# Minibinder variants against a Flavobacteriaceae cell division protein

Target, a cell division protein from Flavobacteriaceae: MPLIEINTFINADLQTCFDLARNIDFHQTSLEHSKEKVVAGKTNGLIALNEWVTWEARHFGVKQKLISKITAFESPTYFADEMVSGAFKAFKHEHIFLQKGNQTIMIDKFHFETPYGVL

Starting binder: MDEDDFRANSIRRILRAAARILLEPLDRLEEAADDGQPPRIKRLNIEQDDNTLKIDIEFNGDPDDDGAKEVVAAVLAIAFNLVWLLFYYAA

Predicted structure:
Amino acid sequence: MPLIEINTFINADLQTCFDLARNIDFHQTSLEHSKEKVVAGKTNGLIALNEWVTWEARHFGVKQKLISKITAFESPTYFADEMVSGAFKAFKHEHIFLQKGNQTIMIDKFHFETPYGVL
Amino acid sequence: MDEDDFRANSIRRILRAAARILLEPLDRLEEAADDGQPPRIKRLNIEQDDNTLKIDIEFNGDPDDDGAKEVVAAVLAIAFNLVWLLFYYAA
């Protein structure tokens, strides 16, 4: 299964990084130049276990919707979200937070596969 | 090209596209830095093999709320762009 892994070394405390990463308002601010917006679910604040967000974007002349749900949650070190839209066969995004001295290491793992399983 | 070769090439193309999407938020972060300050990015390492793209990013600077928020915002923008990229390749 393909993997994209991003390891980020940040001069900030672990709780701050953890809460920012799940803050829906902060996410929307980070995307202000895009055509994406939150249209349903947890529309603001700090998302937690079993909560979900519907994102809407217009790409290629068509509105598309993406539903992401928090499926695992261990404050303040871990959470995972999965895409629950029907066309996507498997997608999981793991958020891992480790303290190393005065730094937080944010580890983002994206596990994905196509509808054909082999694309 | 057989099916295994097609799959491997498709994965490599997706991973390469993902790597390009990383650079725009990082470029914005560097462009927002004040003149005369050290670069925001201290170290950037990108490694790719047939199934894996691994990126390590280390940032300069003292911890403060605004600086840390900007770094996390850049990482979240990268993550969000990757989610949409993968959604479109899956559709």

All structures and binding changes below were computed by modelling each variant's interface; none was measured.

## Asn60→Leu + Ala73→Gly + Leu76→Phe

The binder's loop residue Asn60 grazed target Asn11. In its second helix, Ala73 touched target Phe26, and Leu76 met Ala21, Phe26 and His27. The variant was predicted to destabilize the complex. Phe76 shifted toward target Leu31 and Trp55, and Gly73 made only faint contact, so thinner packing around Phe26 may have been responsible.

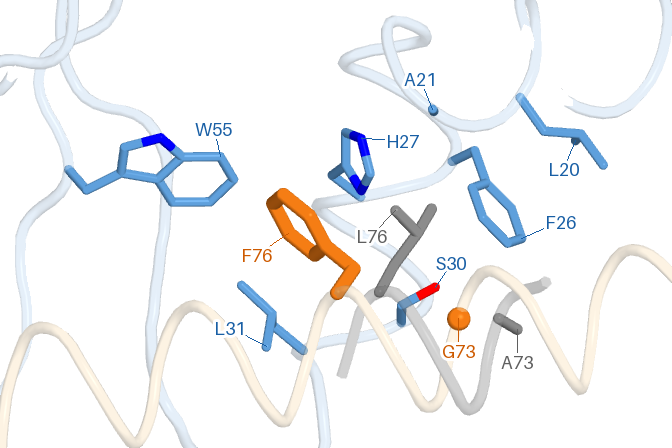
Leu76→Phe and Ala73→Gly near target Phe26, His27 and Trp55, with old side chains gray, new ones orange and target residues blue. Throughout, dashed lines are the polar contacts of just the one model drawn; the text counts only contacts that most of the models share.

## Ala68→Phe + Val75→His + Ala91→Ser

In the second helix, Ala68 skimmed target Asn11 and Ala12, and Val75 rested on Thr8 and Met106; the binder's terminal Ala91 was free. The modelled interface improved, and this variant became the parent sequence. Phe68 covered target Ala12 and Thr16, while His75 kept valine's packing and hydrogen-bonded to Thr8 and Asp108. Either the added surface or the polar pairing could explain the gain.

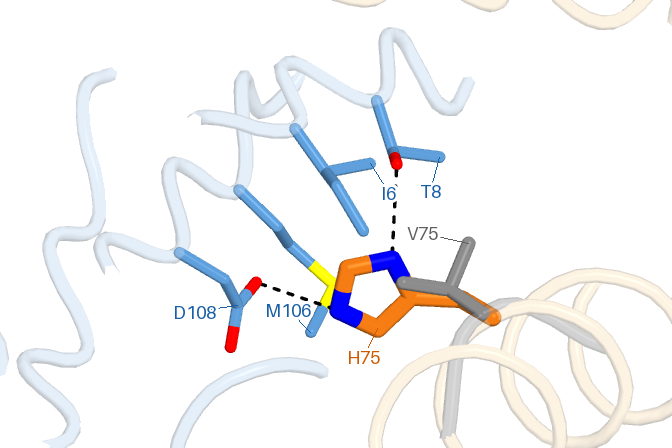
Val75→His among target Ile6, Thr8, Met106 and Asp108.

## Gly61→Leu + Asp62→Thr

Loop residue Gly61 made a backbone hydrogen bond to target Asn11, and Asp62 had no lasting contact. The pair was computed to be unfavorable. The bond survived and Thr62 only brushed Asn11, so the contacts explained little; the loop may have needed glycine's flexibility.

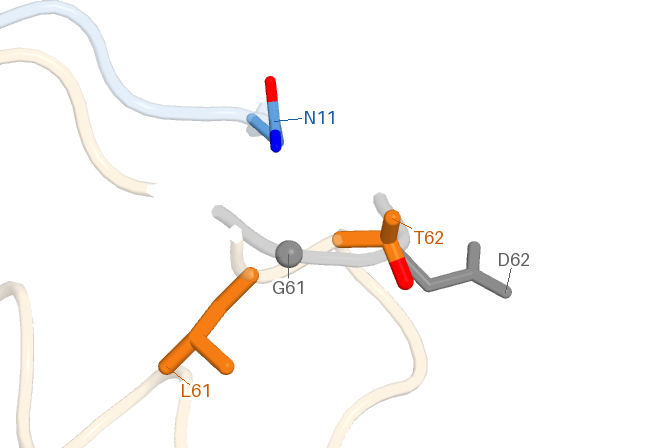
Gly61→Leu and Asp62→Thr beside target Asn11.

## Phe6→Met + Arg43→Phe + Phe80→Leu

Phe6 in the first helix and Arg43 in the first strand lightly touched target Tyr116 and Phe9, respectively. Phe80 in the second helix lay against target Leu31, Glu36 and Trp55. This variant was a poorer predicted binder. Met6 settled on Tyr116, Phe43 made no contact, and Leu80 traded Leu31 for Leu66. The binder's Glu58 and Gly61 lost hydrogen bonds, but no single cause stood out.

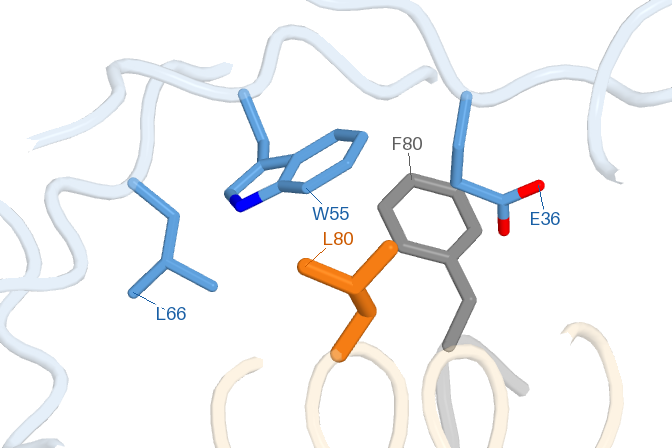
Phe80→Leu near target Glu36, Trp55 and Leu66, with the parent overlaid on the new pose.

## Phe80→Tyr + Val83→Ile

Phe80 contacted target Leu31, Glu36 and Trp55, while Val83, one turn along, met Leu66, Met83 and Phe91. The modelled interface deteriorated sharply. Tyr80 turned toward target His27 and His93, Ile83 left Leu66, and the first helix lost contact with target Pro2 and Phe112. Extra bulk on this buried face probably unseated the binder.

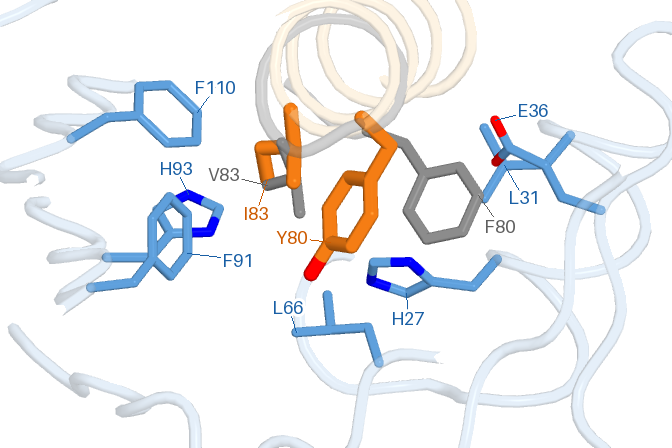
Phe80→Tyr and Val83→Ile among target His27, Leu31, Phe91 and His93.

## Leu15→Val + Asp62→Thr

Leu15 in the first helix sat on target Ile4 and Phe112; Asp62 was free. The mutations were predicted to destabilize the complex strongly. Val15 reached neither partner, and the binder's Ile11 and Ile14 also came away. Valine, short and poor at forming helices, was the likelier cause.

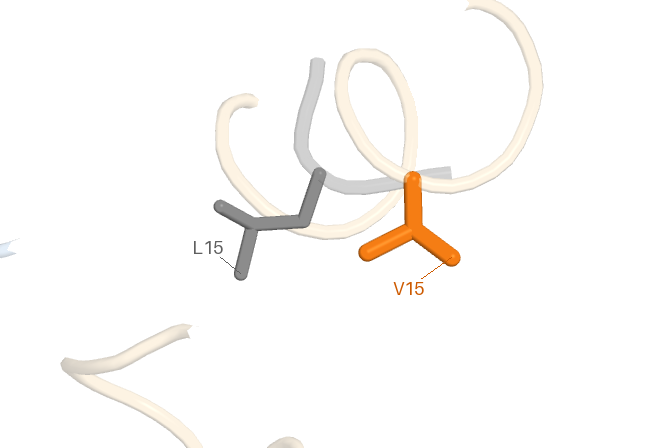
Leu15→Val, with the parent overlaid on the new pose and no target residue close enough to draw.

## Leu22→Glu + Pro63→Leu + Tyr89→Phe

Leu22 (first helix), Pro63 (loop) and Tyr89 (second helix) grazed target Ile6, Asn11 and Pro115, respectively. The combination was computed to be highly unfavorable. None of the replacements held a contact, and the first helix lost its packing on target Pro2, Ile4 and Phe112. A charge beside hydrophobic Ile6 may have displaced it.

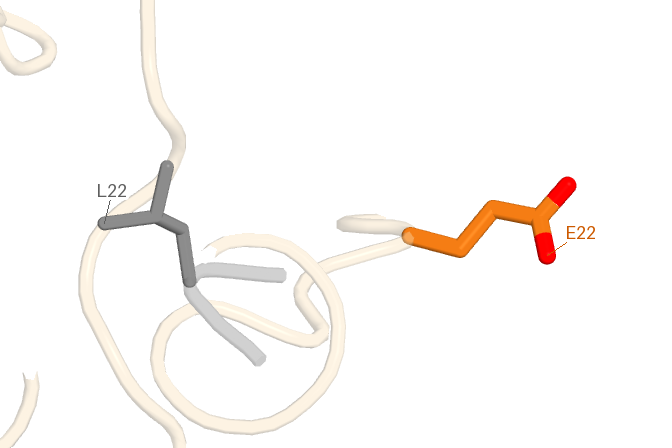
Leu22→Glu, with the parent overlaid on the new pose and no target residue within drawing range.

## Ala18→Val + Glu58→Gln

Ala18 in the first helix just reached target Ile4. Glu58, in the second strand, lay on target Phe9 and hydrogen-bonded to Gln103. A poorer predicted binder resulted. Val18 gained packing on Ile4, while Gln58 kept Phe9 but dropped the bond. Backbone bonds to target Phe9 and Asn11 also disappeared, though which change mattered was unclear.

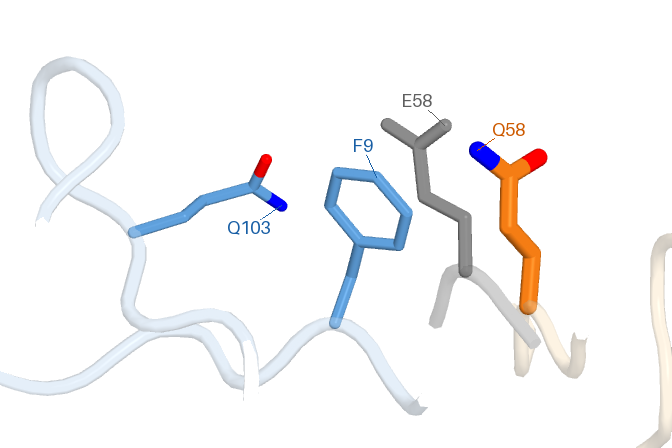
Glu58→Gln beside target Phe9 and Gln103.

## Ile57→Trp + Trp84→Ala

Ile57 in the second strand paired through its backbone with target Asn7 and Phe9. Trp84 in the second helix filled a site lined by target Glu36, Trp55 to Ala57, His59 and Gln64 to Leu66. The modelled interface deteriorated. Trp57 kept the pairing and added a hydrogen bond to target Thr8, but Ala84 retained only His59. The emptied site likely outweighed the new bond.

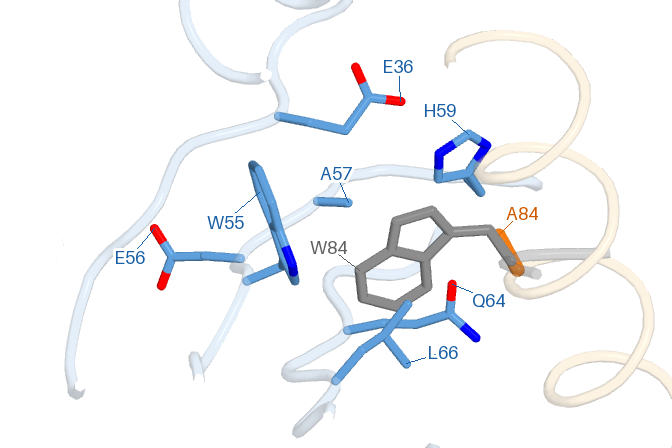
Trp84→Ala amid target Glu36, Trp55, His59, Gln64 and Leu66.

## Leu15→Phe + Ala79→Thr

Leu15 rested on target Ile4 and Phe112, and Ala79 in the second helix scarcely reached His93 and Phe110. The pair was predicted to stabilize the complex and was carried into the parent sequence. Phe15 kept both partners, and Thr79 fitted against target Asp108 and Phe110. The larger ring may have filled the hydrophobic patch better, and threonine may have suited its partly polar surroundings.

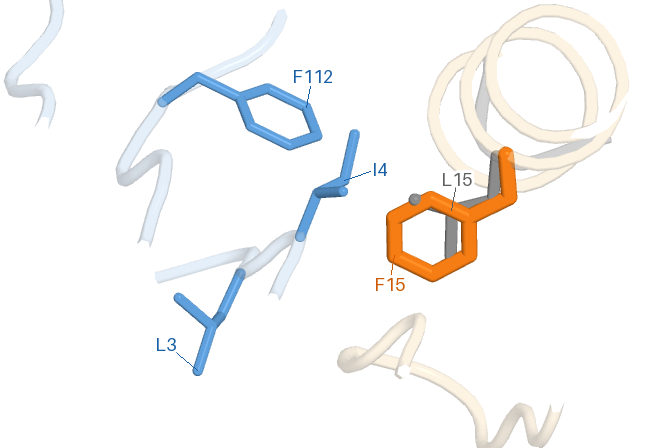
Leu15→Phe near target Leu3, Ile4 and Phe112.

## Ser10→Glu + Ala73→Val + Leu86→Glu

Ser10 in the first helix touched target Thr114, Ala73 met Phe26 and Ser30, and Leu86 in the second helix nestled among Phe91, Phe110 and Phe112. The variant was a much poorer predicted binder. Val73 kept its partners and Glu10 merely brushed target Tyr116. Glu86 left the aromatic cluster for target Phe88, probably because burying a carboxylate there was costly.

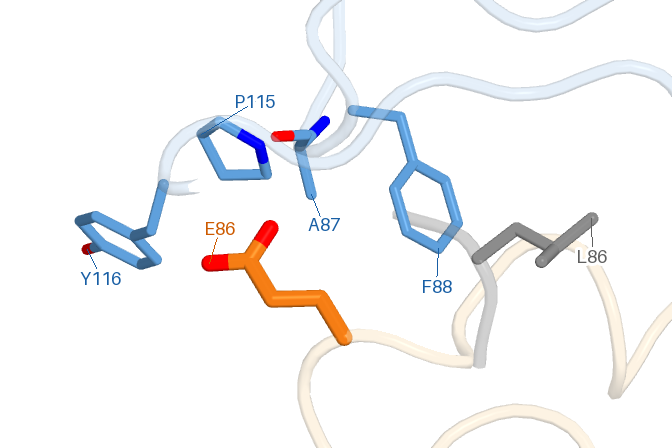
Leu86→Glu near target Phe88, Pro115 and Tyr116, with the parent overlaid on the new pose.

## Ile11→Ser + Arg28→Tyr + Tyr88→His

In the first helix, Ile11 leaned on target Pro2 and Arg28 on His33; the binder's Tyr88 had no stable contact. The mutations were computed to be unfavorable. Tyr28 kept His33 and His88 stayed free, but Ser11 hardly reached Pro2, and the salt bridge from binder Arg7 to target Glu113 broke. Losing isoleucine's hydrophobic bulk plausibly loosened the helix.

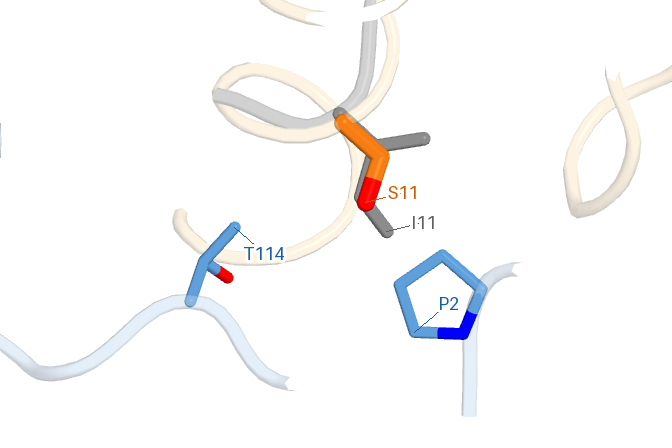
Ile11→Ser beside target Pro2 and Thr114.

## Arg13→Val + Ile14→Arg

Arg13 in the first helix was clear of the target, whereas Ile14 lay on target Phe112. The modelled interface deteriorated. Neither replacement engaged, and the binder's Arg7, Ser10 and Ile11 lost contacts too. Arginine seemed a poor substitute against the nonpolar ring.

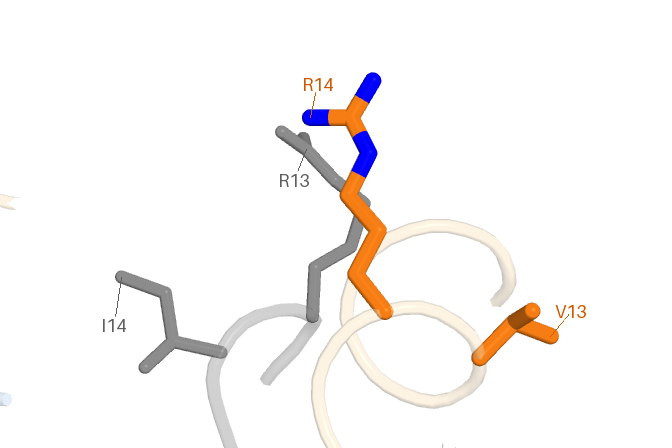
Ile14→Arg and Arg13→Val, with the parent overlaid on the new pose and no target residue near enough to show.

## Asp49→Thr + Leu76→Ile + Val83→Ala

Asp49 in the first strand was free, Leu76 touched target Ala21, Phe26 and His27, and Val83 touched Leu66 and Phe91. Predicted binding was essentially unchanged, and the parent sequence was kept. Ile76 retained Phe26 and His27, Ala83 retained Phe91, and binder Trp84 gained a hydrogen bond to target Glu36. These positions appeared to tolerate nonpolar residues of equal or smaller size.

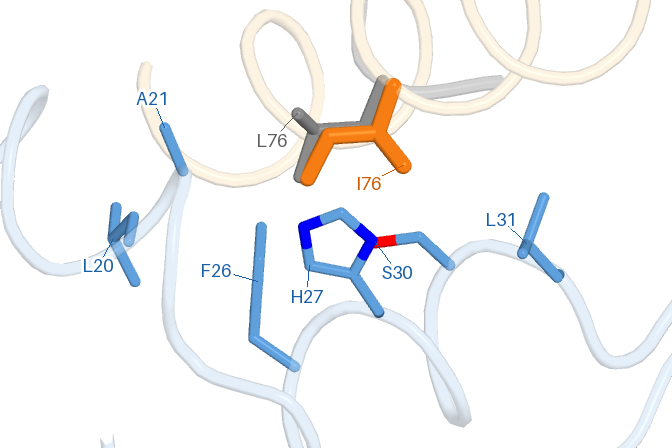
Leu76→Ile among target Ala21, Phe26, His27 and Ser30.

## Arg7→Val + Ala18→Val + Leu53→Trp

Arg7 in the first helix formed a salt bridge with target Glu113 and lay on Tyr116. Ala18 grazed target Ile4, while Leu53 in the second strand packed against it and paired with the Leu3 and Glu5 backbone. The combination was computed to be strongly unfavorable. Only the backbone bonds remained at these positions, and binder Phe15 lost both partners. Crowding near Ile4 and the missing salt bridge could each have dislodged the helix.

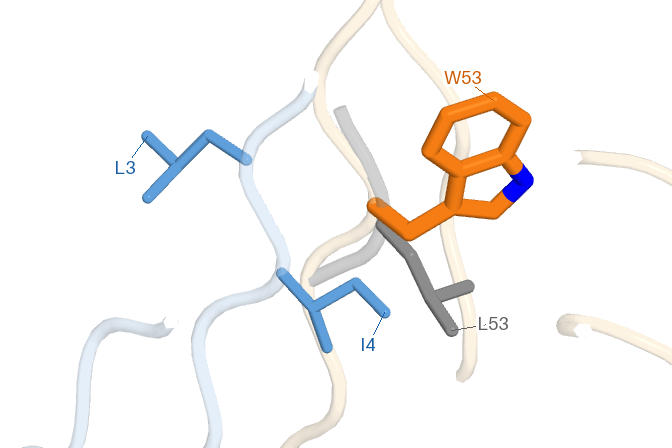
Leu53→Trp beside target Leu3 and Ile4.

## Arg13→Trp + Arg28→Met + Ile78→Val

Arg13 was free, Arg28 touched target His33, and Ile78 in the second helix skimmed Ile6. The variant was predicted to destabilize the complex. None of the new residues held a contact, and the binder shifted, pulling its Phe68 off target Ala12. The contacts did not reveal which mutation caused the movement.

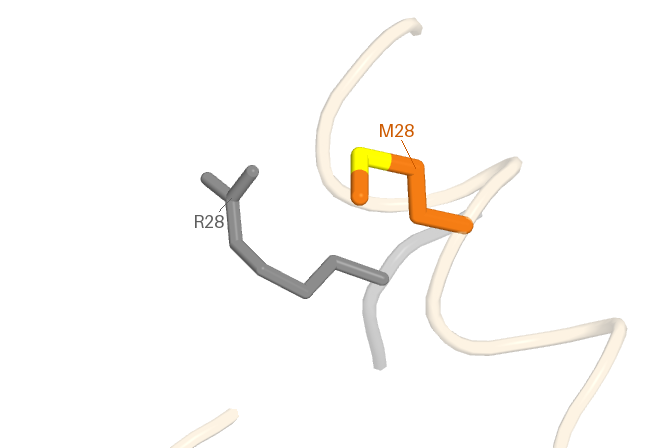
Arg28→Met, with the parent overlaid on the new pose and no target residue close enough to draw.

## Glu58→Phe + Phe80→Leu

Glu58 contacted target Phe9 and hydrogen-bonded to Gln103; Phe80 met Leu31, Glu36 and Trp55. The modelled interface held about level, so the parent sequence stayed. Phe58 kept Phe9 without the bond, and Leu80 kept phenylalanine's partners. The Gln103 bond therefore looked dispensable, and Phe80→Leu was probably not the main fault in its earlier combination.

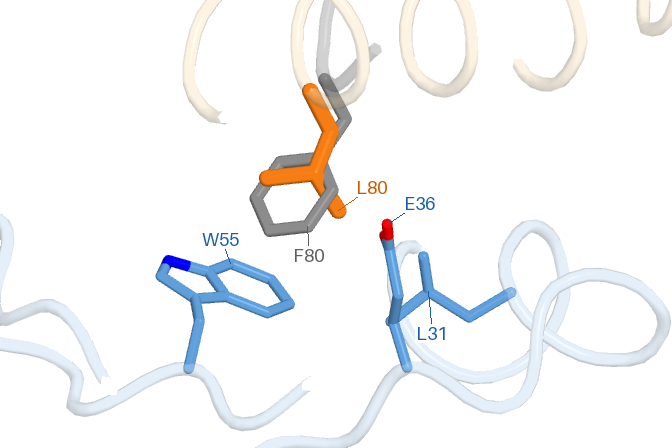
Phe80→Leu against target Leu31, Glu36 and Trp55.

## Lys69→His + Phe87→Glu

In the second helix, Lys69 rested on target Phe26, and Phe87 on Leu66 and Phe88. The pair was computed to be roughly neutral and was not adopted. His69 moved to target Leu20, Glu87 kept Leu66, and binder Tyr88 picked up target Phe60. Position 87 may have been exposed enough to accept a charge.

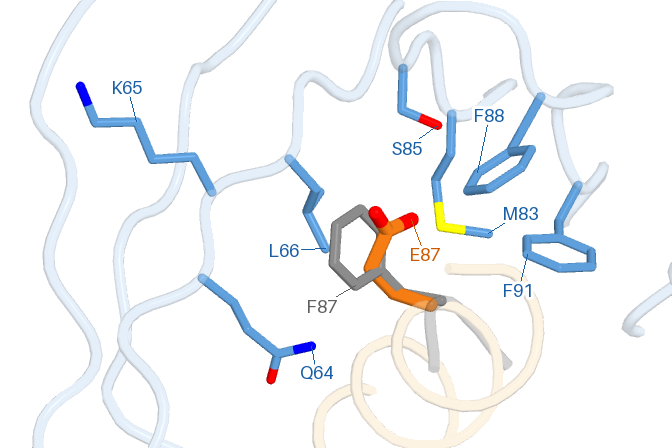
Phe87→Glu near target Gln64, Leu66 and Phe88.

## Final design and the target's preferences

The best design carried Leu15→Phe + Ala68→Phe + Val75→His + Ala79→Thr + Ala91→Ser and was a far better predicted binder than the start, with a confidently modelled interface.

Final binder: MDEDDFRANSIRRIFRAAARILLEPLDRLEEAADDGQPPRIKRLNIEQDDNTLKIDIEFNGDPDDDGFKEVVAAHLAITFNLVWLLFYYAS

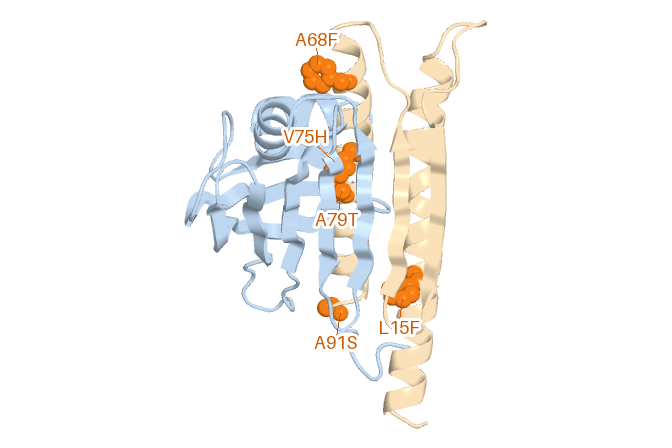
The final complex, with the target pale blue, the binder pale orange and side chains that differ from the start as orange spheres.

Because mutations came in groups, individual preferences remained inferences. The predictions favored a binder whose second strand paired along the target's backbone from Leu3 to Phe9, with two helices packed alongside. The first helix did best with large hydrophobic residues at 11, 14 and 15 against target Pro2, Ile4 and Phe112, and Arg7 facing Glu113.

On the second helix, the predictions favored Phe68 over target Ala12 and Thr16, His75 bonded to Thr8 and Asp108, and Thr79 beside Phe110. They also favored leucine or isoleucine at 76, phenylalanine or leucine at 80, a small nonpolar residue at 83, Trp84 against target Trp55, and Leu86 in the aromatic cluster.

They disfavored charges at binder positions 14, 22 and 86, smaller residues at 11, 15 and 84, and added bulk at 53, 61, 76, 80 and 83. Most of the largest predicted losses coincided with the first helix leaving target Phe112, so that packing appeared especially worth preserving.